Designing a Minibinder for MraZ

The target is the transcriptional regulator MraZ from Prolixibacteraceae: MAFFAGTYQATIDDKGRVVLPSAFKKAMGENIPDQVVLEKNRLGKCLDIHPMEVWQEKVEKFQAKVRASTNPAHFAALRQYFRNFAPVSLAANGRINIPDEYLKYANLEGKVTFLGMGASISLSNEIVAEADDISDDAYLDMLREFDL

The starting design is a minibinder of 82 residues: SSIFFDQDDEVGRIKERILREEFRRMLIKAAEEMAGIGELNVDALFAKMVRDFRAAGGDPSEIAPFPRSDFESAVDEVRRRQ

The predicted pose of the binder on its target:
């Protein structure tokens, strides 16, 4: 299972092409997969990039919650949930081509930031990357609460 | 190919499998309720699913991808259990 850490800058062109950081390609191991799954992150106006197996586990956990209910609204939510995902090809050199819908959603153009999030990668523009931090006091309080 | 998405790959197949599994569970539950009041048939089951989706604030057009044979199968299964 790949583990992604670190913050890396990149440039996305006007056709949505961008290259994953070499550190993240290396973290995927010797047999780099030919696809990854993009997700529209609803909390941060950014994209999440998932290895296939990570994405599958994520959606199966969501399905289990829907299965615990017979409410038709939960089925509608499941279908809406799936609209937030798209597979994209991953080239051997690490290039991905982000669909226009996803570029517009996360307002991606020019300089972008890749952030390793452990099992997945976050991709955002510089404005979102700079604005996402909580206050230093809130961060330190959380670390203290988690005994870190 | 997937009847829900323009994806003809592993991701699309997984999405479709999950949606079909959950829809069938809902069909069986609805069919059981209708059998309990003596009103189970395919057209009534379809009408009930449309009403239930509307009542939950959903869009009944989400039922459209599912063929009549799925409803027939659910009716047959519930009748077999009775």
């Amino acid at each position: 299972m790949a583990f992604f850490a670190g913050t890396y800058q990149a440039t996305i062109d006007d056709k949505g092409r961008v290259v994953l950081p070499s550190a993240f390609k290396k973290a995927m191991g010797e047999n780099i997969p030919d696809q990854v799954v993009l997700e529209k992150n609803r909390l941060g106006k950014c994209l999440d990039i998932h290895p296939m197996e990570v994405w599958q586990e994520k959606v199966e956990k969501f399905q289990a919650k829907v299965r615990a209910s017979t409410n038709p609204a939960h089925f509608a939510a499941l279908r809406q949930y799936f609209r937030n995902f798209a597979p994209v090809s991953l080239a051997a050199n690490g290039r991905i081509n982000i669909p226009d819908e996803y570029l517009k959603y996360a307002n991606l153009e020019g300089k972008v930031t890749f952030l390793g999030m452990g099992a997945s990668i976050s991709l955002s523009n510089e404005i979102v990357a700079e604005a996402d931090d909580i206050s230093d006091d809130a961060y330190l309080d959380m670390l203290r609460e988690f005994d870190l | 190919s997937s009847i829900f998405f323009d994806q003809d790959d592993e991701v699309g197949r997984i999405k479709e499998r999950i949606l079909r599994e959950e829809f069938r569970r809902m069909l069986i539950k609805a069919a059981e309720e209708m059998a309990g009041i003596g009103e189970l048939n395919v057209d009534a089951l379809f009408a009930k699913m449309v009403r239930d989706f509307r009542a939950a604030g959903g869009d009944p057009s989400e039922i459209a991808p599912f063929p009549r044979s799925d409803f027939e199968s659910a009716v047959d299964e519930v009748r077999r259990r009775q």

The site on MraZ is mostly helical. It runs from Met52 and Trp55 past polar Gln63 and Arg67, through a loop containing Thr70, to Pro72, Phe75, Leu78 and Phe82, with Phe85 and Pro87 on a strand. The binder lays its first helix along this surface, supported by its other helices and loops. All structures and binding effects here are computed, and none is measured.

Problem 1. Characterise the effect of A56G on the starting design's binding.

Solution. Neutral: predicted binding is essentially unaltered, so the starting design remains the current lead. Ala56, in the binder's second helix, rests against target Pro72, whereas glycine only grazes target Asn71 and Ala73. The methyl group seems to contribute little.

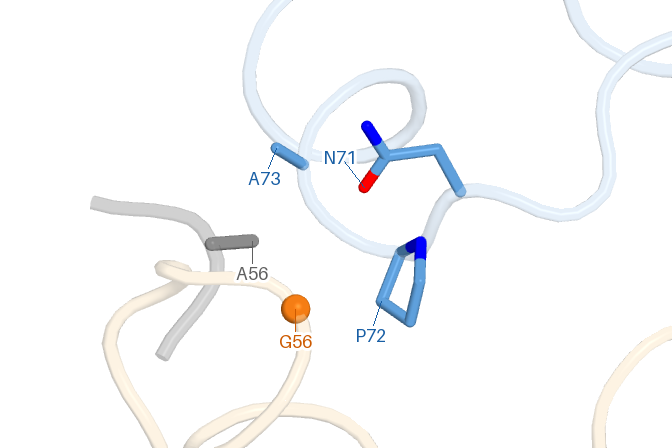
A56G near target Asn71, Pro72 and Ala73, with the old side chain gray, the new orange and target residues blue. Each close-up shows one of several predicted models, with close polar atoms joined by dashes; some don't hold up in repeat predictions, and the text doesn't count them.

Problem 2. Does the E10Y/E22I variant bind more tightly than the current lead?

Solution. No, about as tightly in the prediction, and it is set aside. In the first helix, Glu10 scarcely reaches target Met52, while tyrosine leans on it and hydrogen-bonds to target Gln56. Ile22 keeps target Leu78 but loses glutamate's hydrogen bond to Gln63, salt bridge to Arg67 and contact with Phe75. Gains and losses may cancel.

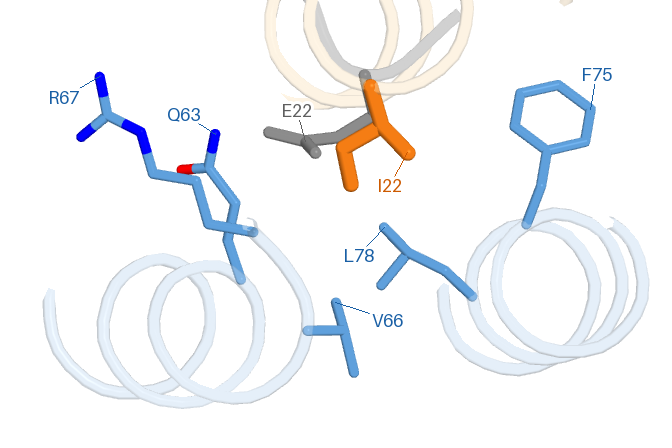
E22I among target Gln63, Val66, Arg67, Phe75 and Leu78.

Problem 3. Weaker or stronger: the binder with M26L/K29H?

Solution. Far stronger, as modelled, and it becomes the current lead. Further along the first helix, Met26 touches target Pro72 and Phe75, while leucine touches Thr70 and Phe75. Binder residue 29 meets target Thr70 as either lysine or histidine. Leucine, less flexible than methionine, may fit more snugly, but these modest shifts hardly explain so large a gain, and neither change can take sole credit.

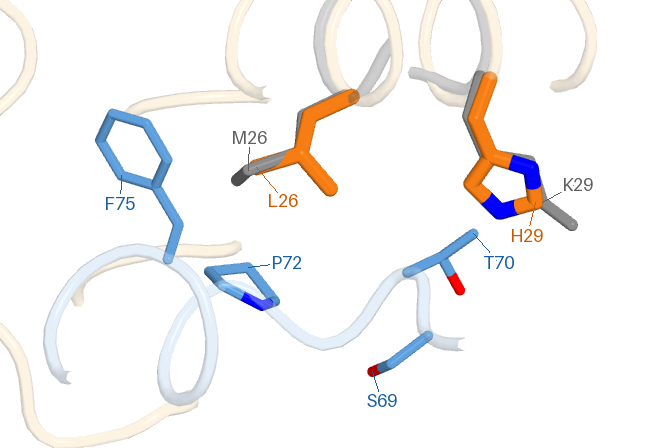
M26L/K29H beside target Ser69, Thr70, Pro72 and Phe75.

Problem 4. Is binding lost with A56T?

Solution. No, it is predicted to be preserved, and the current lead stands. Threonine keeps alanine's contact with target Pro72 and adds Asn71. There appears to be room for a small branched side chain, but no reward for it.

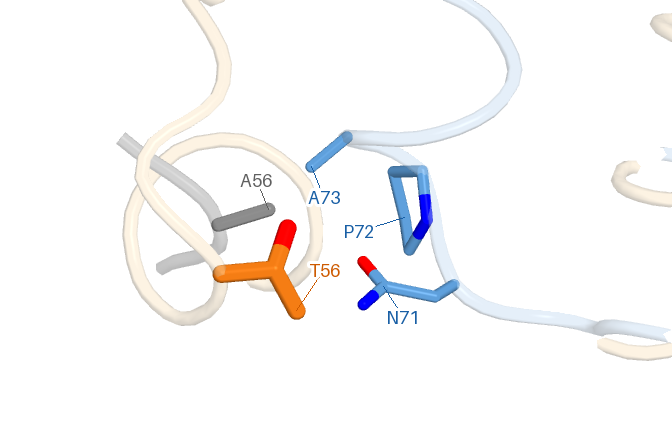
A56T beside target Asn71, Pro72 and Ala73.

Problem 5. Assess whether R25N damages binding.

Solution. It doesn't; computed binding is stable, though the change is not kept. Arg25, in the first helix, hydrogen-bonds to the backbone of target Val66 and Ser69, but lies against the similarly charged Arg67. Asparagine still touches Arg67 and gives up those bonds. Relief from repulsion may offset their loss.

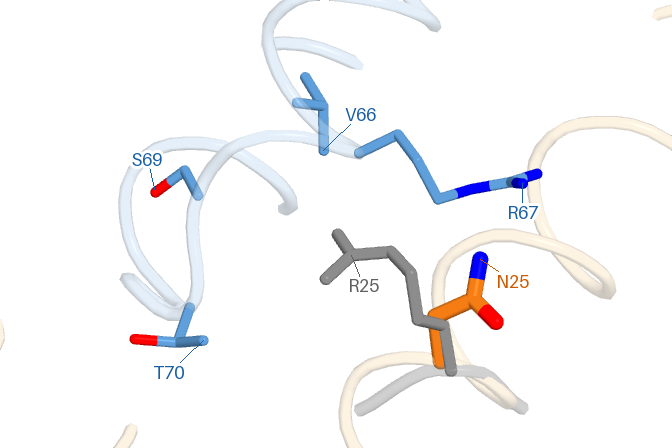
R25N near target Val66, Arg67, Ser69 and Thr70.

Problem 6. Might the L26S variant be expected to bind more poorly?

Solution. Yes, far poorer binding is expected, so leucine stays. Serine loses leucine's hold on target Thr70 and Phe75 and merely brushes Pro72 and His74. Binder Arg25 also loses its bonds to the target backbone. A small polar group probably cannot cover this partly aromatic surface.

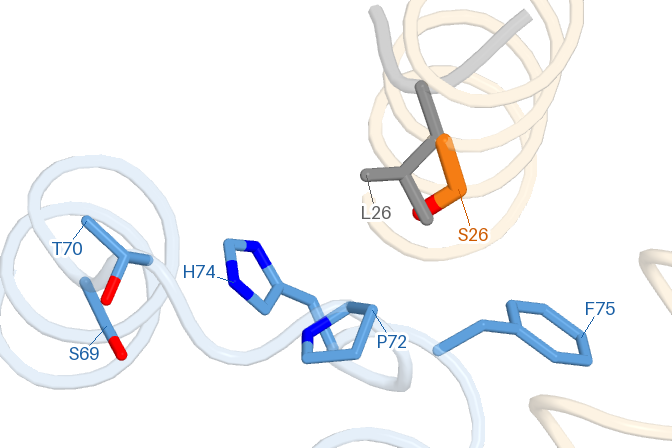
L26S near target Thr70, Pro72, His74 and Phe75.

Problem 7. Characterise the effect of E21Y/A56W on binding.

Solution. Unfavourable: predicted binding suffers, and both changes are dropped. Glu21, in the first helix, hydrogen-bonds to target Gln63 and pairs with the charge of Arg67, while tyrosine only lies against Arg67. Binder Trp56 spreads beyond target Pro72 to Ala73 and Ala76. Lost polar bonds, excess bulk or both could be responsible.

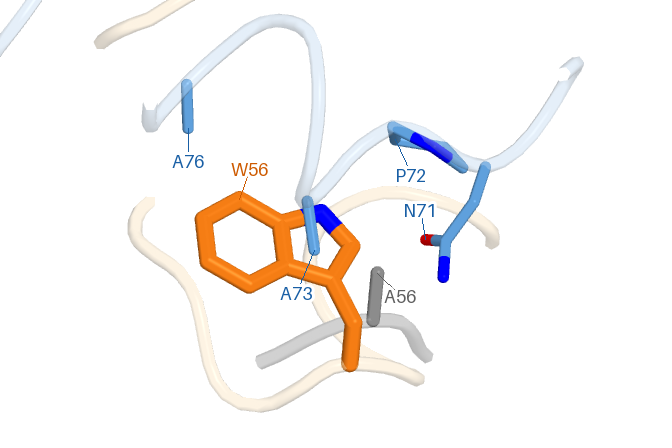
A56W beside target Asn71, Pro72, Ala73 and Ala76.

Problem 8. Does the K15D variant bind more tightly than the current lead?

Solution. No, it is modelled to bind much less tightly and is discarded. Lys15, in the first helix, stretches along target Trp55 and Phe82 and hydrogen-bonds to the backbone of Phe82 and Phe85. Aspartate retains only a contact with Phe82, which binder Phe5 no longer reaches. A short, charged side chain likely sheds water at great cost among these rings while covering little of them.

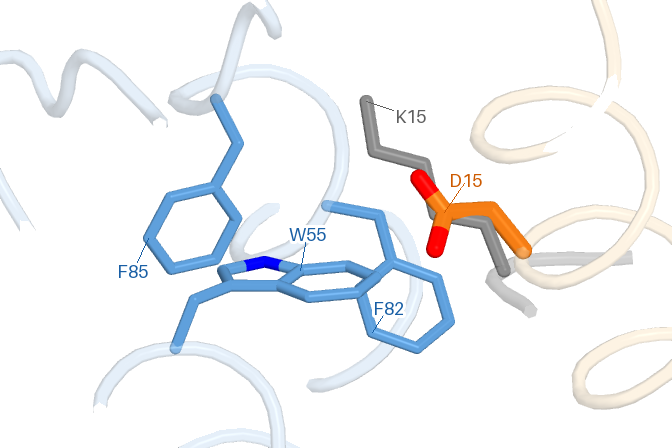
K15D among target Trp55, Phe82 and Phe85.

Problem 9. Weaker or stronger: the binder with E22L/R25I?

Solution. Weaker, by prediction, so the current lead holds. Binder Leu22 keeps the nonpolar contacts with target Val66, Phe75 and Leu78, but cannot bond to Gln63 or Arg67. Binder Ile25 stays against Arg67 without arginine's backbone bonds. Each position loses its polar bonds harmlessly in an earlier trial, so perhaps losing both sets together is what costs.

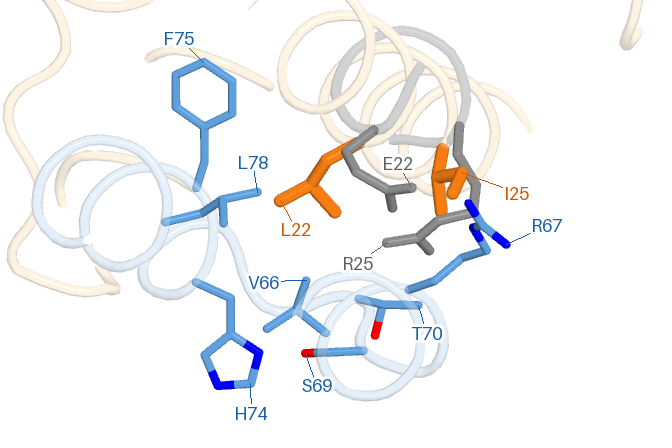
E22L/R25I near target Val66, Arg67, Ser69, Phe75 and Leu78.

Problem 10. Is binding lost with K15M?

Solution. No, a gain is predicted, and this variant becomes the current lead. Methionine gives up lysine's backbone hydrogen bonds but nestles against target Phe85 as well as Trp55 and Phe82. Taken with the aspartate result, this suggests that the aromatic pocket values a long, greasy side chain, preferably uncharged.

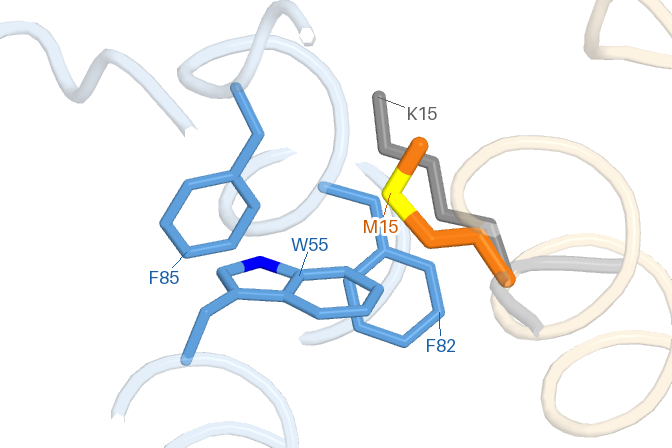
K15M among target Trp55, Phe82 and Phe85.

Problem 11. Assess whether G58V damages binding.

Solution. It doesn't; computed binding improves, and the change joins the current lead. Gly58, in the loop after the binder's second helix, has no lasting contact with the target. Valine reaches target Pro72, Ala73 and Ala76. Having a side chain here may help cover that nonpolar patch, or replacing glycine may steady the loop.

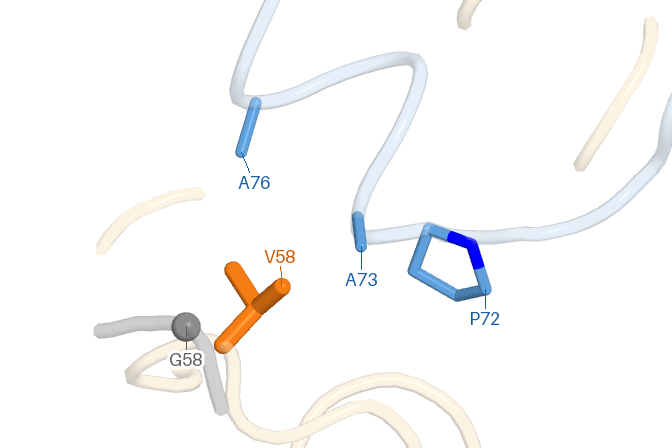
G58V beside target Pro72, Ala73 and Ala76.

Problem 12. Might the V11Y/I14T variant be expected to bind more poorly?

Solution. Yes, poorer binding is expected, and neither change is kept. Early in the first helix, Val11 sits against target Met52, Trp55 and Pro87. Tyrosine trades Met52 for Val37 and Phe85, bonding to the latter's backbone. Binder Thr14 keeps isoleucine's contact with target Trp55 and adds a hydrogen bond to Gln56. However, binder Met15 loses target Phe85, so disturbed packing may outweigh the new bonds.

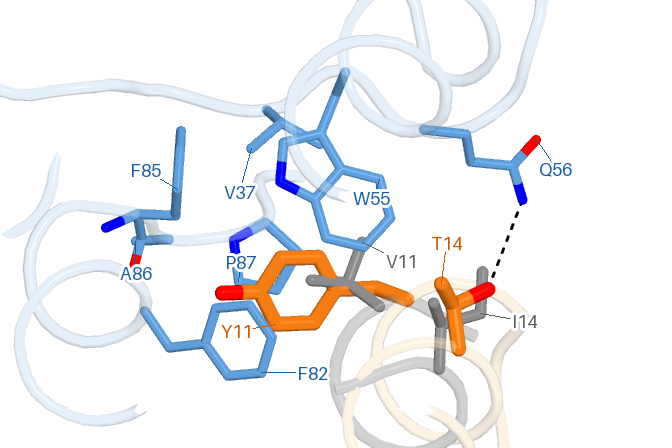
V11Y/I14T near target Val37, Trp55, Gln56, Phe85 and Pro87.

Problem 13. Characterise the effect of I14W/F53I on binding.

Solution. Unfavourable: modelled binding declines, leaving the current lead in place. Binder Trp14 extends past target Trp55 to Gln56, Val59 and Glu60. In the second helix, Phe53 spans target Pro72 and Phe75, but isoleucine reaches only Pro72. The lost aromatic contact may matter, or tryptophan may displace the first helix; this trial cannot separate them.

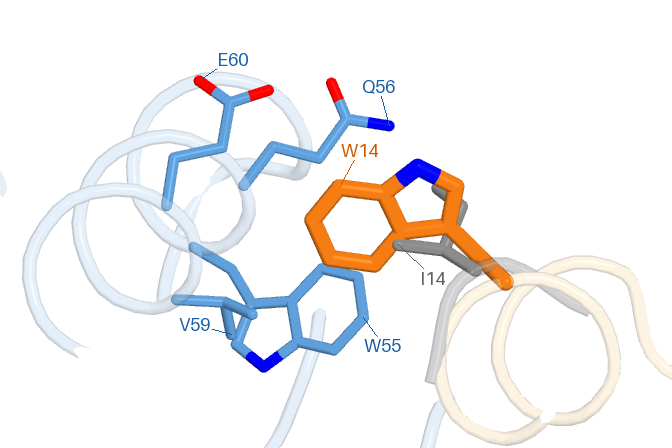
I14W beside target Trp55, Gln56, Val59 and Glu60.

Problem 14. Does the L19F/L26F variant bind more tightly than the current lead?

Solution. No, less tightly in the prediction, so both leucines stay. In the first helix, Phe19 keeps target Leu78 and Arg79 but exchanges Phe82 for Phe75. Binder Phe26 adds target Asn71 and Pro72 to Thr70 and Phe75. The rigid rings may fit less comfortably despite their reach, though either could be at fault.

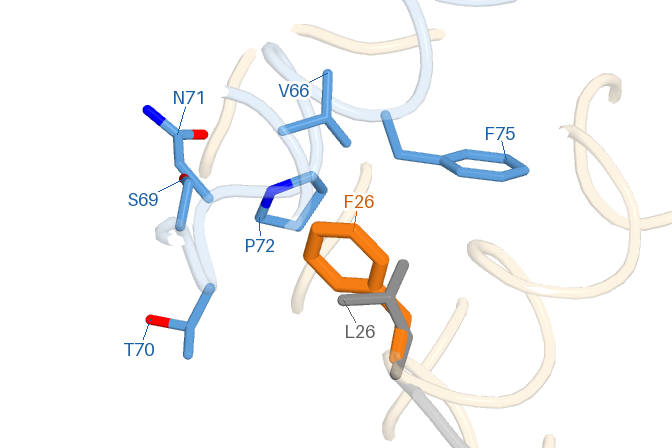
L26F near target Thr70, Asn71, Pro72 and Phe75.

Problem 15. Weaker or stronger: the binder with V58A?

Solution. Neither: predicted binding is similar, and valine stays. Alanine only skims target Pro72, Ala73 and Ala76, while binder Leu19 picks up target Phe75 and binder Glu62 picks up Ala76. These may compensate, or simply avoiding glycine may matter more than valine's contacts.

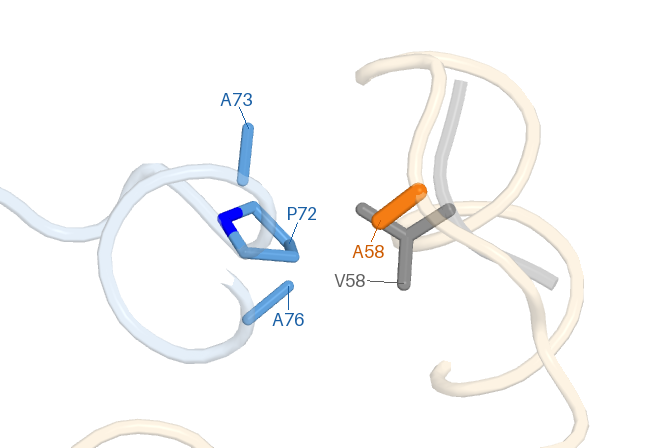
V58A beside target Pro72, Ala73 and Ala76.

Problem 16. Is binding lost with E22W?

Solution. Yes, computed binding declines sharply, and glutamate stays. Tryptophan contacts target Val66, His74, Phe75 and Leu78 and bonds to the Ser69 backbone, but forfeits the links to Gln63 and Arg67. Binder Glu21 and Arg25 lose hydrogen bonds too. Since isoleucine is tolerated here alongside E10Y, disruptive bulk is a likelier cause than lost charge alone.

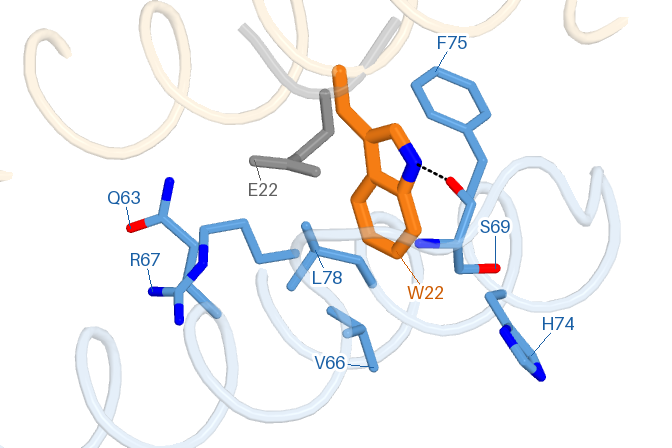
E22W among target Gln63, Arg67, Ser69, His74 and Phe75.

The best design overall carries K15M/M26L/K29H/G58V and is predicted to bind far better than the start, with a confidently modelled interface: SSIFFDQDDEVGRIMERILREEFRRLLIHAAEEMAGIGELNVDALFAKMVRDFRAAGVDPSEIAPFPRSDFESAVDEVRRRQ

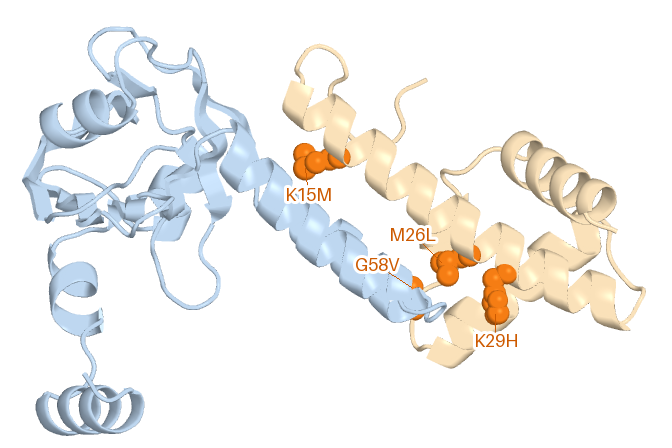
The final complex, with the target pale blue, the binder pale orange and side chains that differ from the start as orange spheres.

What, then, does MraZ want from a binder? The predictions favour a first helix that presents medium-sized nonpolar side chains: Val11, Ile14, Met15 and Leu19 around target Trp55 and Phe82, and Leu26, accompanied by His29, by target Thr70 and Phe75. Between these patches, they favour keeping binder Glu21 and Glu22 opposite target Gln63 and Arg67. Binder Phe53 and a small nonpolar residue at 58 complete the interface near target Pro72, while binder position 56 tolerates several small residues.

The predictions disfavour a short acid at binder position 15, a small polar residue at 26, a bulky ring at 22 and glycine at 58. They also counsel caution with larger aromatic side chains, which often reach more of the target in variants expected to bind it less well.